# Substitutions in a nanobody against a copper-binding protein

The starting design was a 113-residue nanobody modelled against the strands and loops of a copper-binding protein from Pseudomonadota. Every structure and effect described here was predicted, and none was measured.

Target sequence: MGKPAAGQTVHMANGKVTTVDTGTNVVTLAHEPVKSLNWPVMTMGFQVKDKMLLDKLIVGKTVDFEFTQAAKGYVITNE

Starting nanobody: QVQLQESGGGLVQAGGSLRLSCAASGNISSLDNSGWYRQAPGKEREFVAAIDSKGTTIYADSVKGRFTISRDNAKNTVYLQMNSLKPEDTAVYYCASGYGWYWGQGTQVTVSS

Modelled complex:
């Protein structure tokens, strides 16, 4: 559960959950810089495909999480 | 429901300028937390610039001072003015909006040396 596919680059991040949309399974996080992608501090939306992961992402909670690039957008793979 | 379409890409010499446009269509355009990302061959997609609904901008360090993001709410369009282009700016540029929920198809920018 939550493991990336072989050959995918995994990015690591830390951020505060700002919204959770259970209708679209999109979580927004106000995150610290993501050095592997040269992202600054910003708020970004992530798809969460795993229901168990989605349930752990609670508005106001700061989490360490892993994500990968999708064809469109980004997907959280672990928390 | 919302579609984003980039335009304005092309071939340009180093030191030149291009302006990219991102027009939204569909029922409701979400321009909040809109931005530009780019992906060069063999690399992951990287952040370029973002603008929120209040007009606050952020830029990747690699483009600060050269690129300017702006928006025209009446036209539901976000722009990226790219000046002083370098070969390392060569990439497919993608528009994203709605905190990265909506993505366009991309427009190629090629900067020749």
């Amino acid at each position: 559960m939550g493991k990336p596919a072989a050959g995918q680059t995994v990015h690591m991040a830390n951020g505060k959950v700002t919204t959770v949309d259970t209708g679209t399974n999109v979580v927004t996080l106000a995150h610290e810089p993501v050095k592997s992608l040269n992202w600054p501090v910003m708020t970004m939306g992530f798809q969460v495909k795993d229901k168990m992961l989605l349930d752990k992402l609670i508005v106001g909670k700061t989490v360490d999480f892993e994500f990968t690039q999708a064809a469109k957008g980004y997907v959280i793979t672990n928390e | 429901q919302v579609q984003l379409q980039e335009s304005g890409g092309g071939l340009v010499q180093a030191g030149g300028s291009l302006r990219l446009s991102c027009a939204a269509s569909g029922n409701i355009s979400s321009l909040d937390n809109s931005g530009w990302y780019r992906q060069a061959p063999g690399k992951e997609r990287e952040f370029v610039a973002a603008i929120d609904s209040k007009g606050t901008t952020i830029y990747a360090d690699s483009v600060k001072g050269r690129f300017t993001i702006s928006r025209d709410n009446a036209k539901n369009t976000v722009y990226l003015q790219m000046n002083s282009l370098k070969p390392e700016d060569t990439a497919v540029y993608y528009c994203a909006s709605g905190y990265g929920w909506y993505w366009g198809q991309g427009t190629q920018v090629t900067v020749s040396s």

Numbering runs sequentially along each chain, without an antibody scheme. The binder's framework supplied much of the interface. Its Y37 rested on target M44, F47 on target W39, P40 and M42, and W103 on target K72, G73 and Y74. Binder Q39 and R45 hydrogen-bonded within the target's Q69 to Y74 segment.

Among the binder's loops, N33 in CDR1 bonded to the backbone of target T43, and I58 in CDR2 met target M42. In CDR3, Y99 lay against target T28 and T43, and W101 against target T24 and V26. Each variant was compared with its parent, the best design up to that point.

## Y to F at position 99

Predicted binding with Y to F at position 99 was about equivalent to the parent's. Phenylalanine kept the packing against target T28 and T43 and the backbone hydrogen bond with G45, suggesting that the hydroxyl contributed little. The parent was retained.

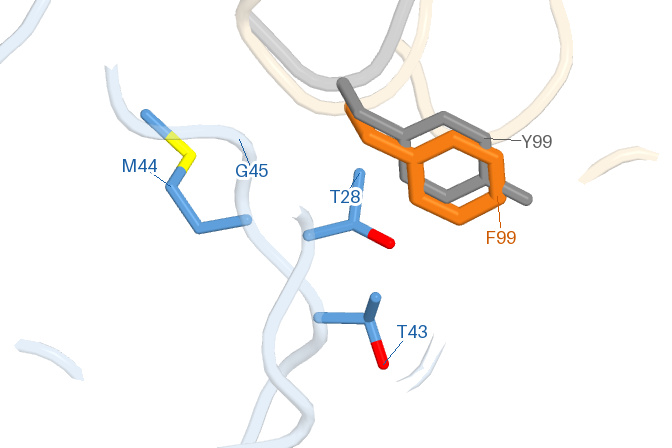
Y to F at position 99, with the old side chain in gray, the new in orange, and target T28, T43, M44 and G45 in blue. The close-ups each come from a single predicted structure, whose polar contacts are dashed; the description keeps to bonds found in a majority of the models.

## N to Y at 33, Y to V at 99, G to S at 100 and W to D at 101

With these four substitutions, engagement was expected to be severely impaired. No reliable binding arrangement emerged, so the loss could not be traced to any one change, and none was kept.

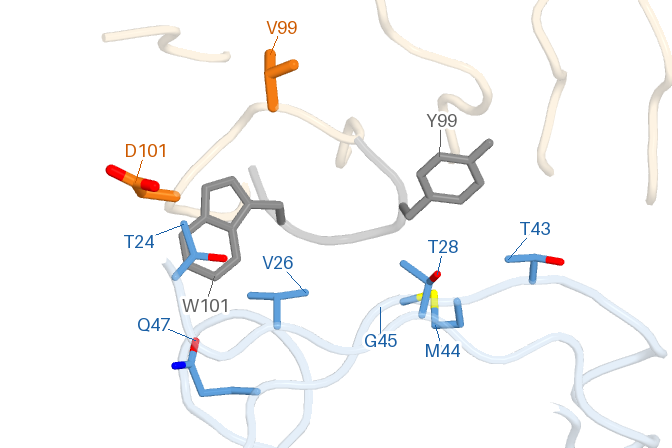
Y to V at position 99 and W to D at position 101, overlaid on the parent's pose near target V26, T28 and T43.

## K to R at position 54

For K to R at position 54, modelled binding stayed about where it was. Neither positively charged side chain made lasting contact with the target from this CDR2 site, and lysine remained.

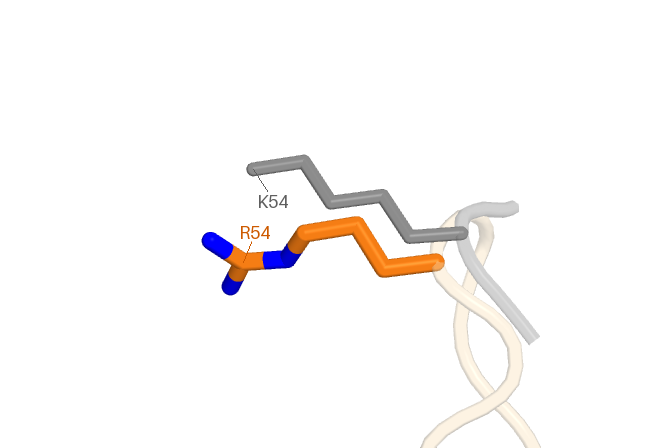
K to R at position 54, with no target residue near enough to draw.

## W to E at position 101

The sequence containing W to E at position 101 was predicted to bind about as tightly as the parent, which stayed. Glutamate gave up the packing against target T24 and V26, so the large ring apparently offered little net benefit.

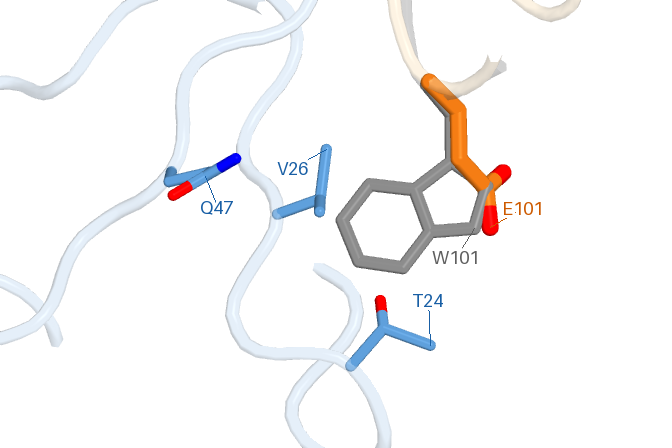
W to E at position 101, beside target T24, V26 and Q47.

## G to A at position 100

Against the parent, G to A at position 100 gave roughly equivalent computed binding. This CDR3 glycine had only grazed target M44 and G73, whereas alanine settled against M44. A methyl group seemed to fit without helping, and it was not adopted.

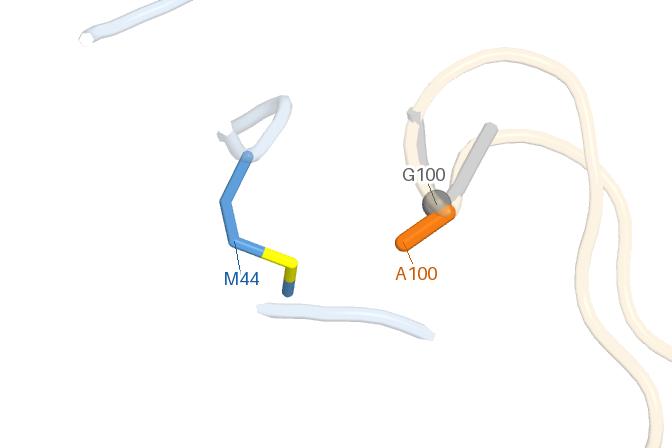
G to A at position 100, beside target M44.

## N to P at position 33

When the binder took on N to P at position 33, its predicted engagement was greatly impaired. Asparagine had bonded to the backbone of target T43, and the discarded variant could not be placed reliably. Proline cannot donate a hydrogen bond and restricts the backbone, either of which may have mattered.

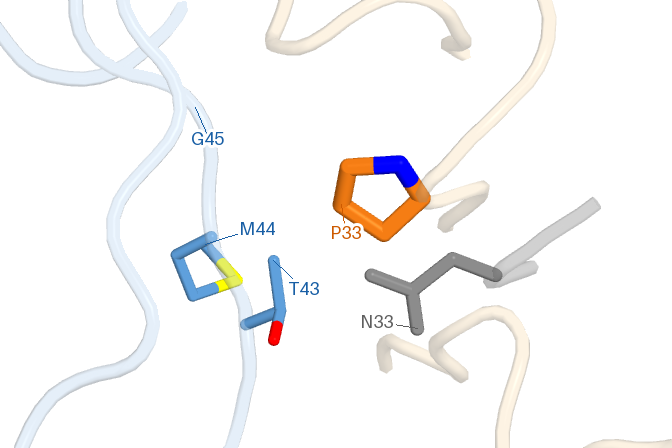
N to P at position 33, near target T43, M44 and G45.

## W to Q at position 101

With W to Q at position 101, predicted binding got better, and this variant became the parent. Glutamine lost the packing against target T24 and V26, while binder R45 gained a hydrogen bond to the backbone of target A70. Shedding the ring may have let the framework settle. Glutamate had brought no such improvement, perhaps because of its charge.

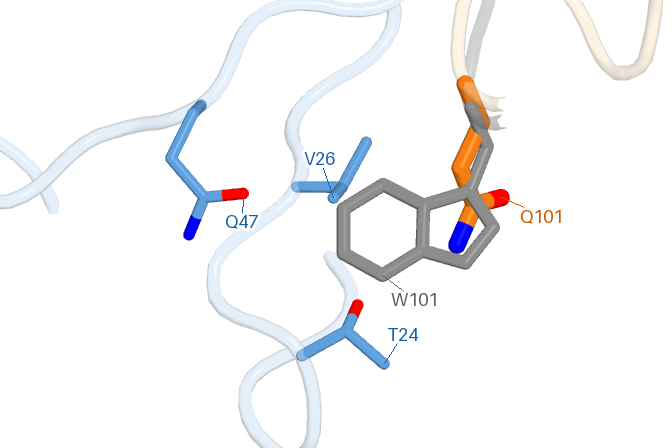
W to Q at position 101, near target T24, V26 and Q47.

## Y to N at position 99

The variant carrying Y to N at position 99 bound more loosely in the model and was dropped. In this parent, tyrosine lay against target T28, T43 and M44. Asparagine kept only the M44 contact and the backbone bond to G45, so a polar amide may have been a poorer packing partner.

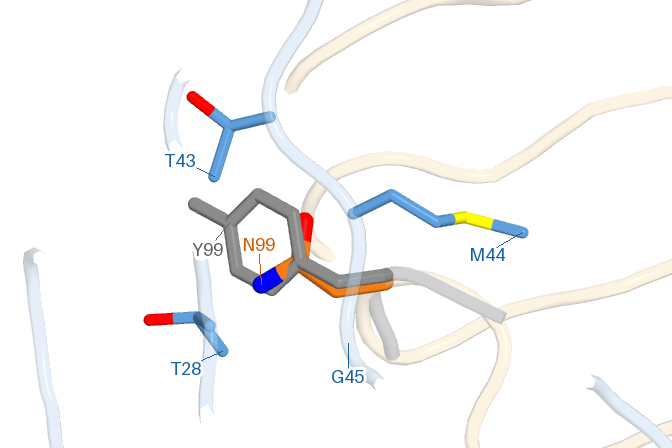
Y to N at position 99, with target T28, T43, M44 and G45.

## Y to D at position 99

Relative to the parent, Y to D at position 99 gave weaker predicted binding. Aspartate held on to target T43, M44 and G45 but lost T28, and binder R45 lost its hydrogen bonds to target G73 and Y74. The cost thus appeared to spread into the framework, and tyrosine stayed.

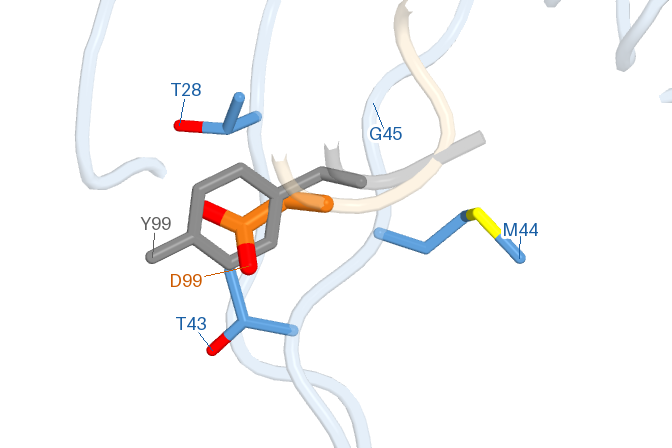
Y to D at position 99, with target T28, T43, M44 and G45.

## I to V at position 58

Once the binder took on I to V at position 58, engagement was expected to be preserved. Isoleucine had brushed target P40, V41 and M42 in this parent, while the shorter valine rested on P40. The trade seemed even, and the parent stood.

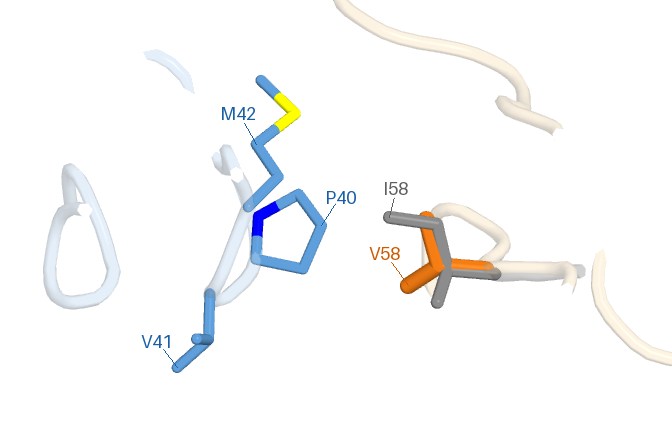
I to V at position 58, beside target P40, V41 and M42.

## A to V at 50, I to V at 58, Y to D at 99 and Q to V at 101

For this combination, computed binding improved, and all four substitutions passed into the new parent. Binder V101 reached target V26, V58 met target P40, and Y37 gained packing against target M42. Binder D99 kept target T43 and G45 but lost T28 and M44, while position 50 had no persistent contact before or after.

Pairing valine with the target's nonpolar V26 made chemical sense, but no substitution could be credited individually. Aspartate had been unfavorable alone, a reminder that an improved combination can carry a poor residue.

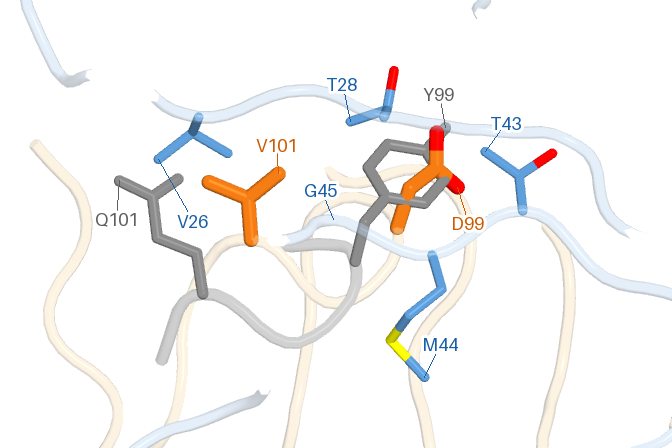
Y to D at position 99 and Q to V at position 101, near target V26, T28 and T43 to G45.

## G to V at position 100

The sequence containing G to V at position 100 was predicted to bind far more loosely and was set aside. Glycine had skimmed target M44 and G45, whereas the variant found no dependable placement. A branched side chain may have crowded that surface or strained the loop.

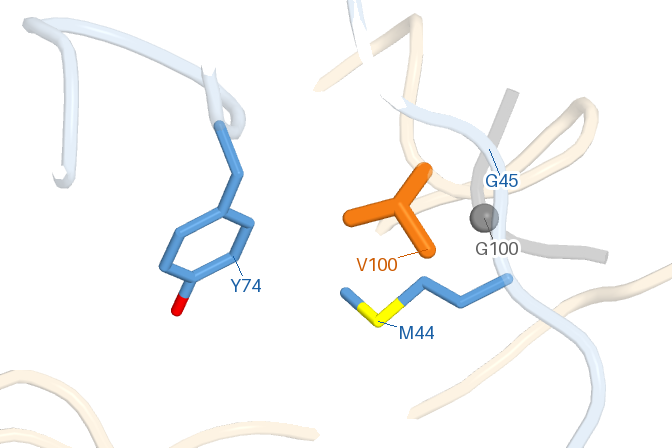
G to V at position 100, near target M44, G45 and Y74.

## D to A at position 99

Compared with the parent, D to A at position 99 gave stronger modelled binding and was carried forward. Alanine kept the contacts with target T43 and G45 and added packing against M44. Binder N33 recovered its bond to the target T43 backbone, although Y37 lost target M42. Removing a charge beside the nonpolar methionine plausibly helped, and no ring was needed for the gain.

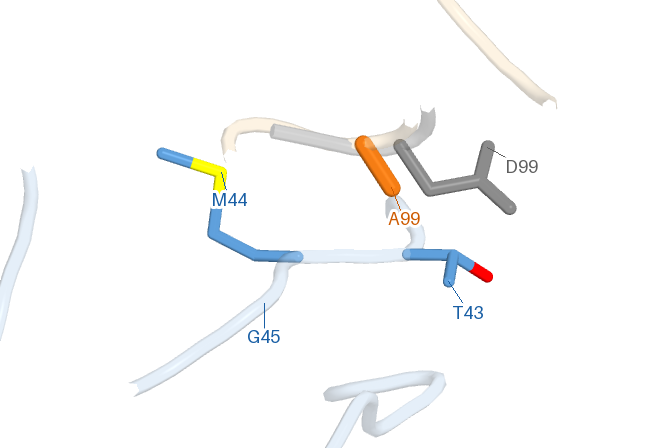
D to A at position 99, beside target T43, M44 and G45.

## V to A at position 101

With V to A at position 101, the binder's engagement was expected to suffer greatly, so valine stayed. It had touched target V26, T28 and G45 only lightly, yet the alanine variant had no convincing pose. Such faint contacts did not explain so large a loss.

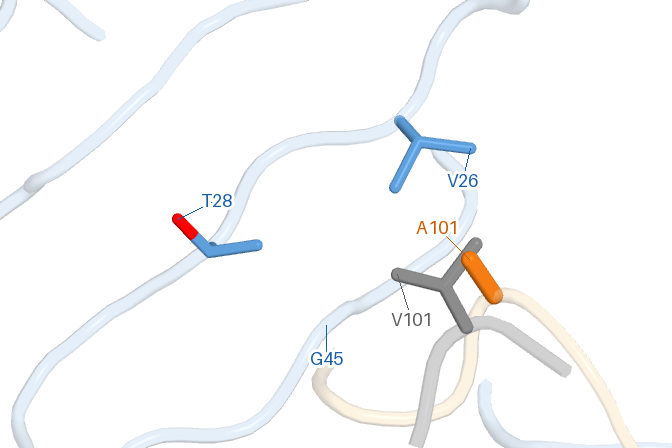
V to A at position 101, overlaid on the parent's pose near target V26, T28 and G45.

## G to N at position 100

When it came to G to N at position 100, predicted binding got much worse, and glycine was kept. Asparagine pressed against target M44, but binder A99 lost target T43 and binder Q39 lost its bond to target Q69. The added bulk may have displaced other parts of the interface.

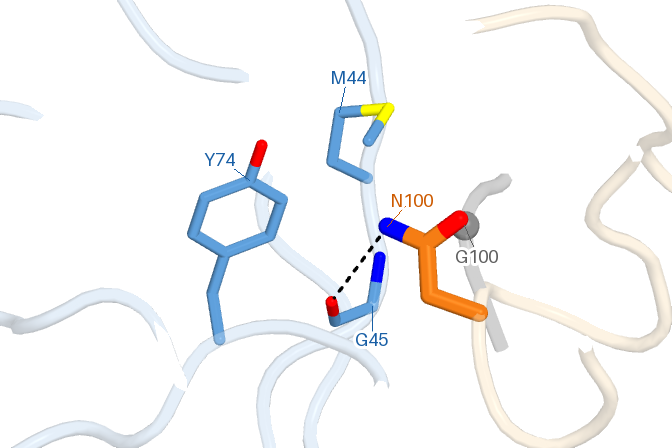
G to N at position 100, near target M44, G45 and Y74.

## V to A at 50, V to E at 58, G to F at 100 and V to R at 101

The sequence containing these substitutions bound far more loosely in the prediction and was abandoned. It yielded no trustworthy pose from which to read contacts. Bulk at position 100 was a reasonable suspect, though its effect was not isolated.

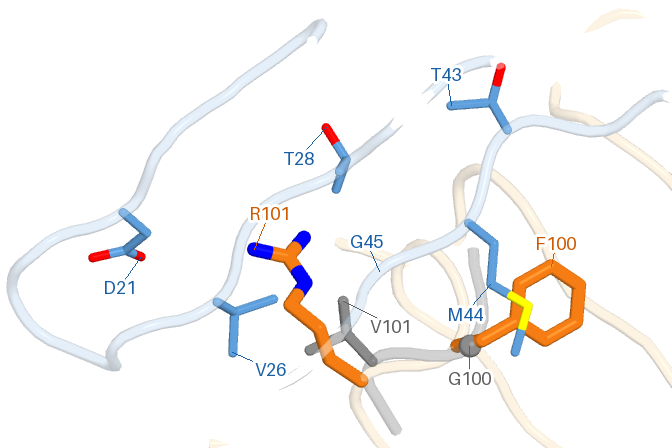
G to F at position 100 and V to R at position 101, near target D21, V26, T28 and M44.

## V to T at position 101

Set against the parent, V to T at position 101 gave much weaker computed binding and was not retained. Threonine grazed only target V26, and binder R45 lost both its packing and its hydrogen bond with target Y74. Because threonine resembles valine in shape, its polar hydroxyl was a likelier cause than its size.

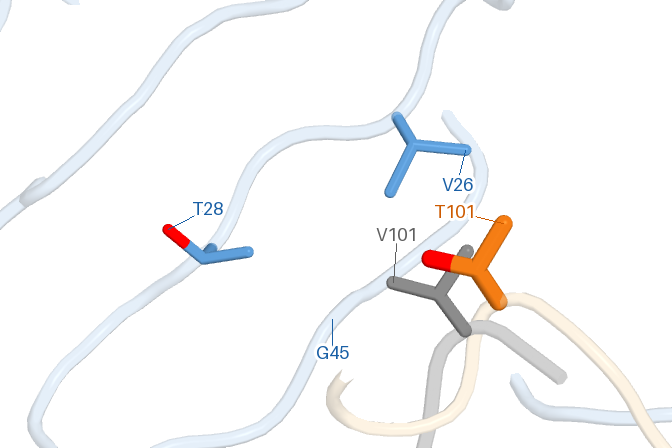
V to T at position 101, beside target V26, T28 and G45.

## N to Q at 33, S to W at 53, A to F at 99 and G to N at 100

When the binder took on these substitutions, its predicted engagement was impaired, and the parent remained. Binder Q33 and F99 preserved their predecessors' contacts, and position 53 in CDR2 still had no stable partner. Binder N100 met target M44, while Q39 again lost its bond to target Q69. This pointed toward N100, although the combination fared less badly than that substitution alone.

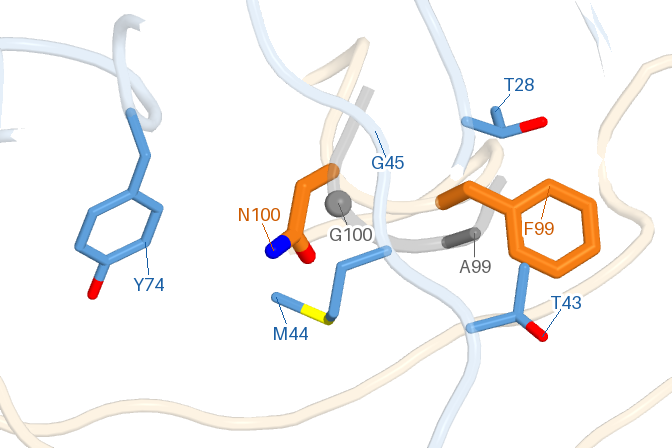
A to F at position 99 and G to N at position 100, near target T28, T43, M44, G45 and Y74.

## The final design

The best design combined A to V at position 50, I to V at position 58, Y to A at position 99 and W to V at position 101. Its predicted binding was far better than the starting design's, with moderate confidence in the modelled interface.

Final nanobody: QVQLQESGGGLVQAGGSLRLSCAASGNISSLDNSGWYRQAPGKEREFVAVIDSKGTTVYADSVKGRFTISRDNAKNTVYLQMNSLKPEDTAVYYCASGAGVYWGQGTQVTVSS

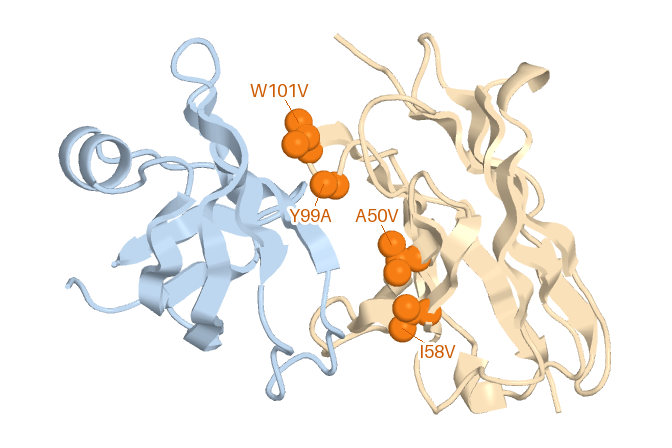
The final complex, with the target in pale blue, the binder in pale orange and the substituted side chains as orange spheres.

## What this target wants from a binder

The predictions favored a broad framework interface, with the binder's aromatic Y37, F47 and W103 covering target W39, P40, M42, M44 and Y74. Binder Q39 and R45 supplied hydrogen bonds to the target's Q69 to Y74 segment, and E44 to target H11. These positions were never varied, but lost Q39 or R45 bonds accompanied several setbacks.

In the binder's loops, the predictions favored a hydrogen-bonding amide at position 33 and valine or isoleucine at 58. Position 99 paired its backbone with target G45, and tyrosine or alanine served better there than aspartate. Position 101 depended on context: glutamine improved on tryptophan early, while valine later far outperformed alanine and threonine. The contribution of V50 was never isolated.

Position 100 was best left as glycine, with alanine tolerated in the starting design. The predictions argued against larger residues there, against proline at 33, and against asparagine or aspartate at 99.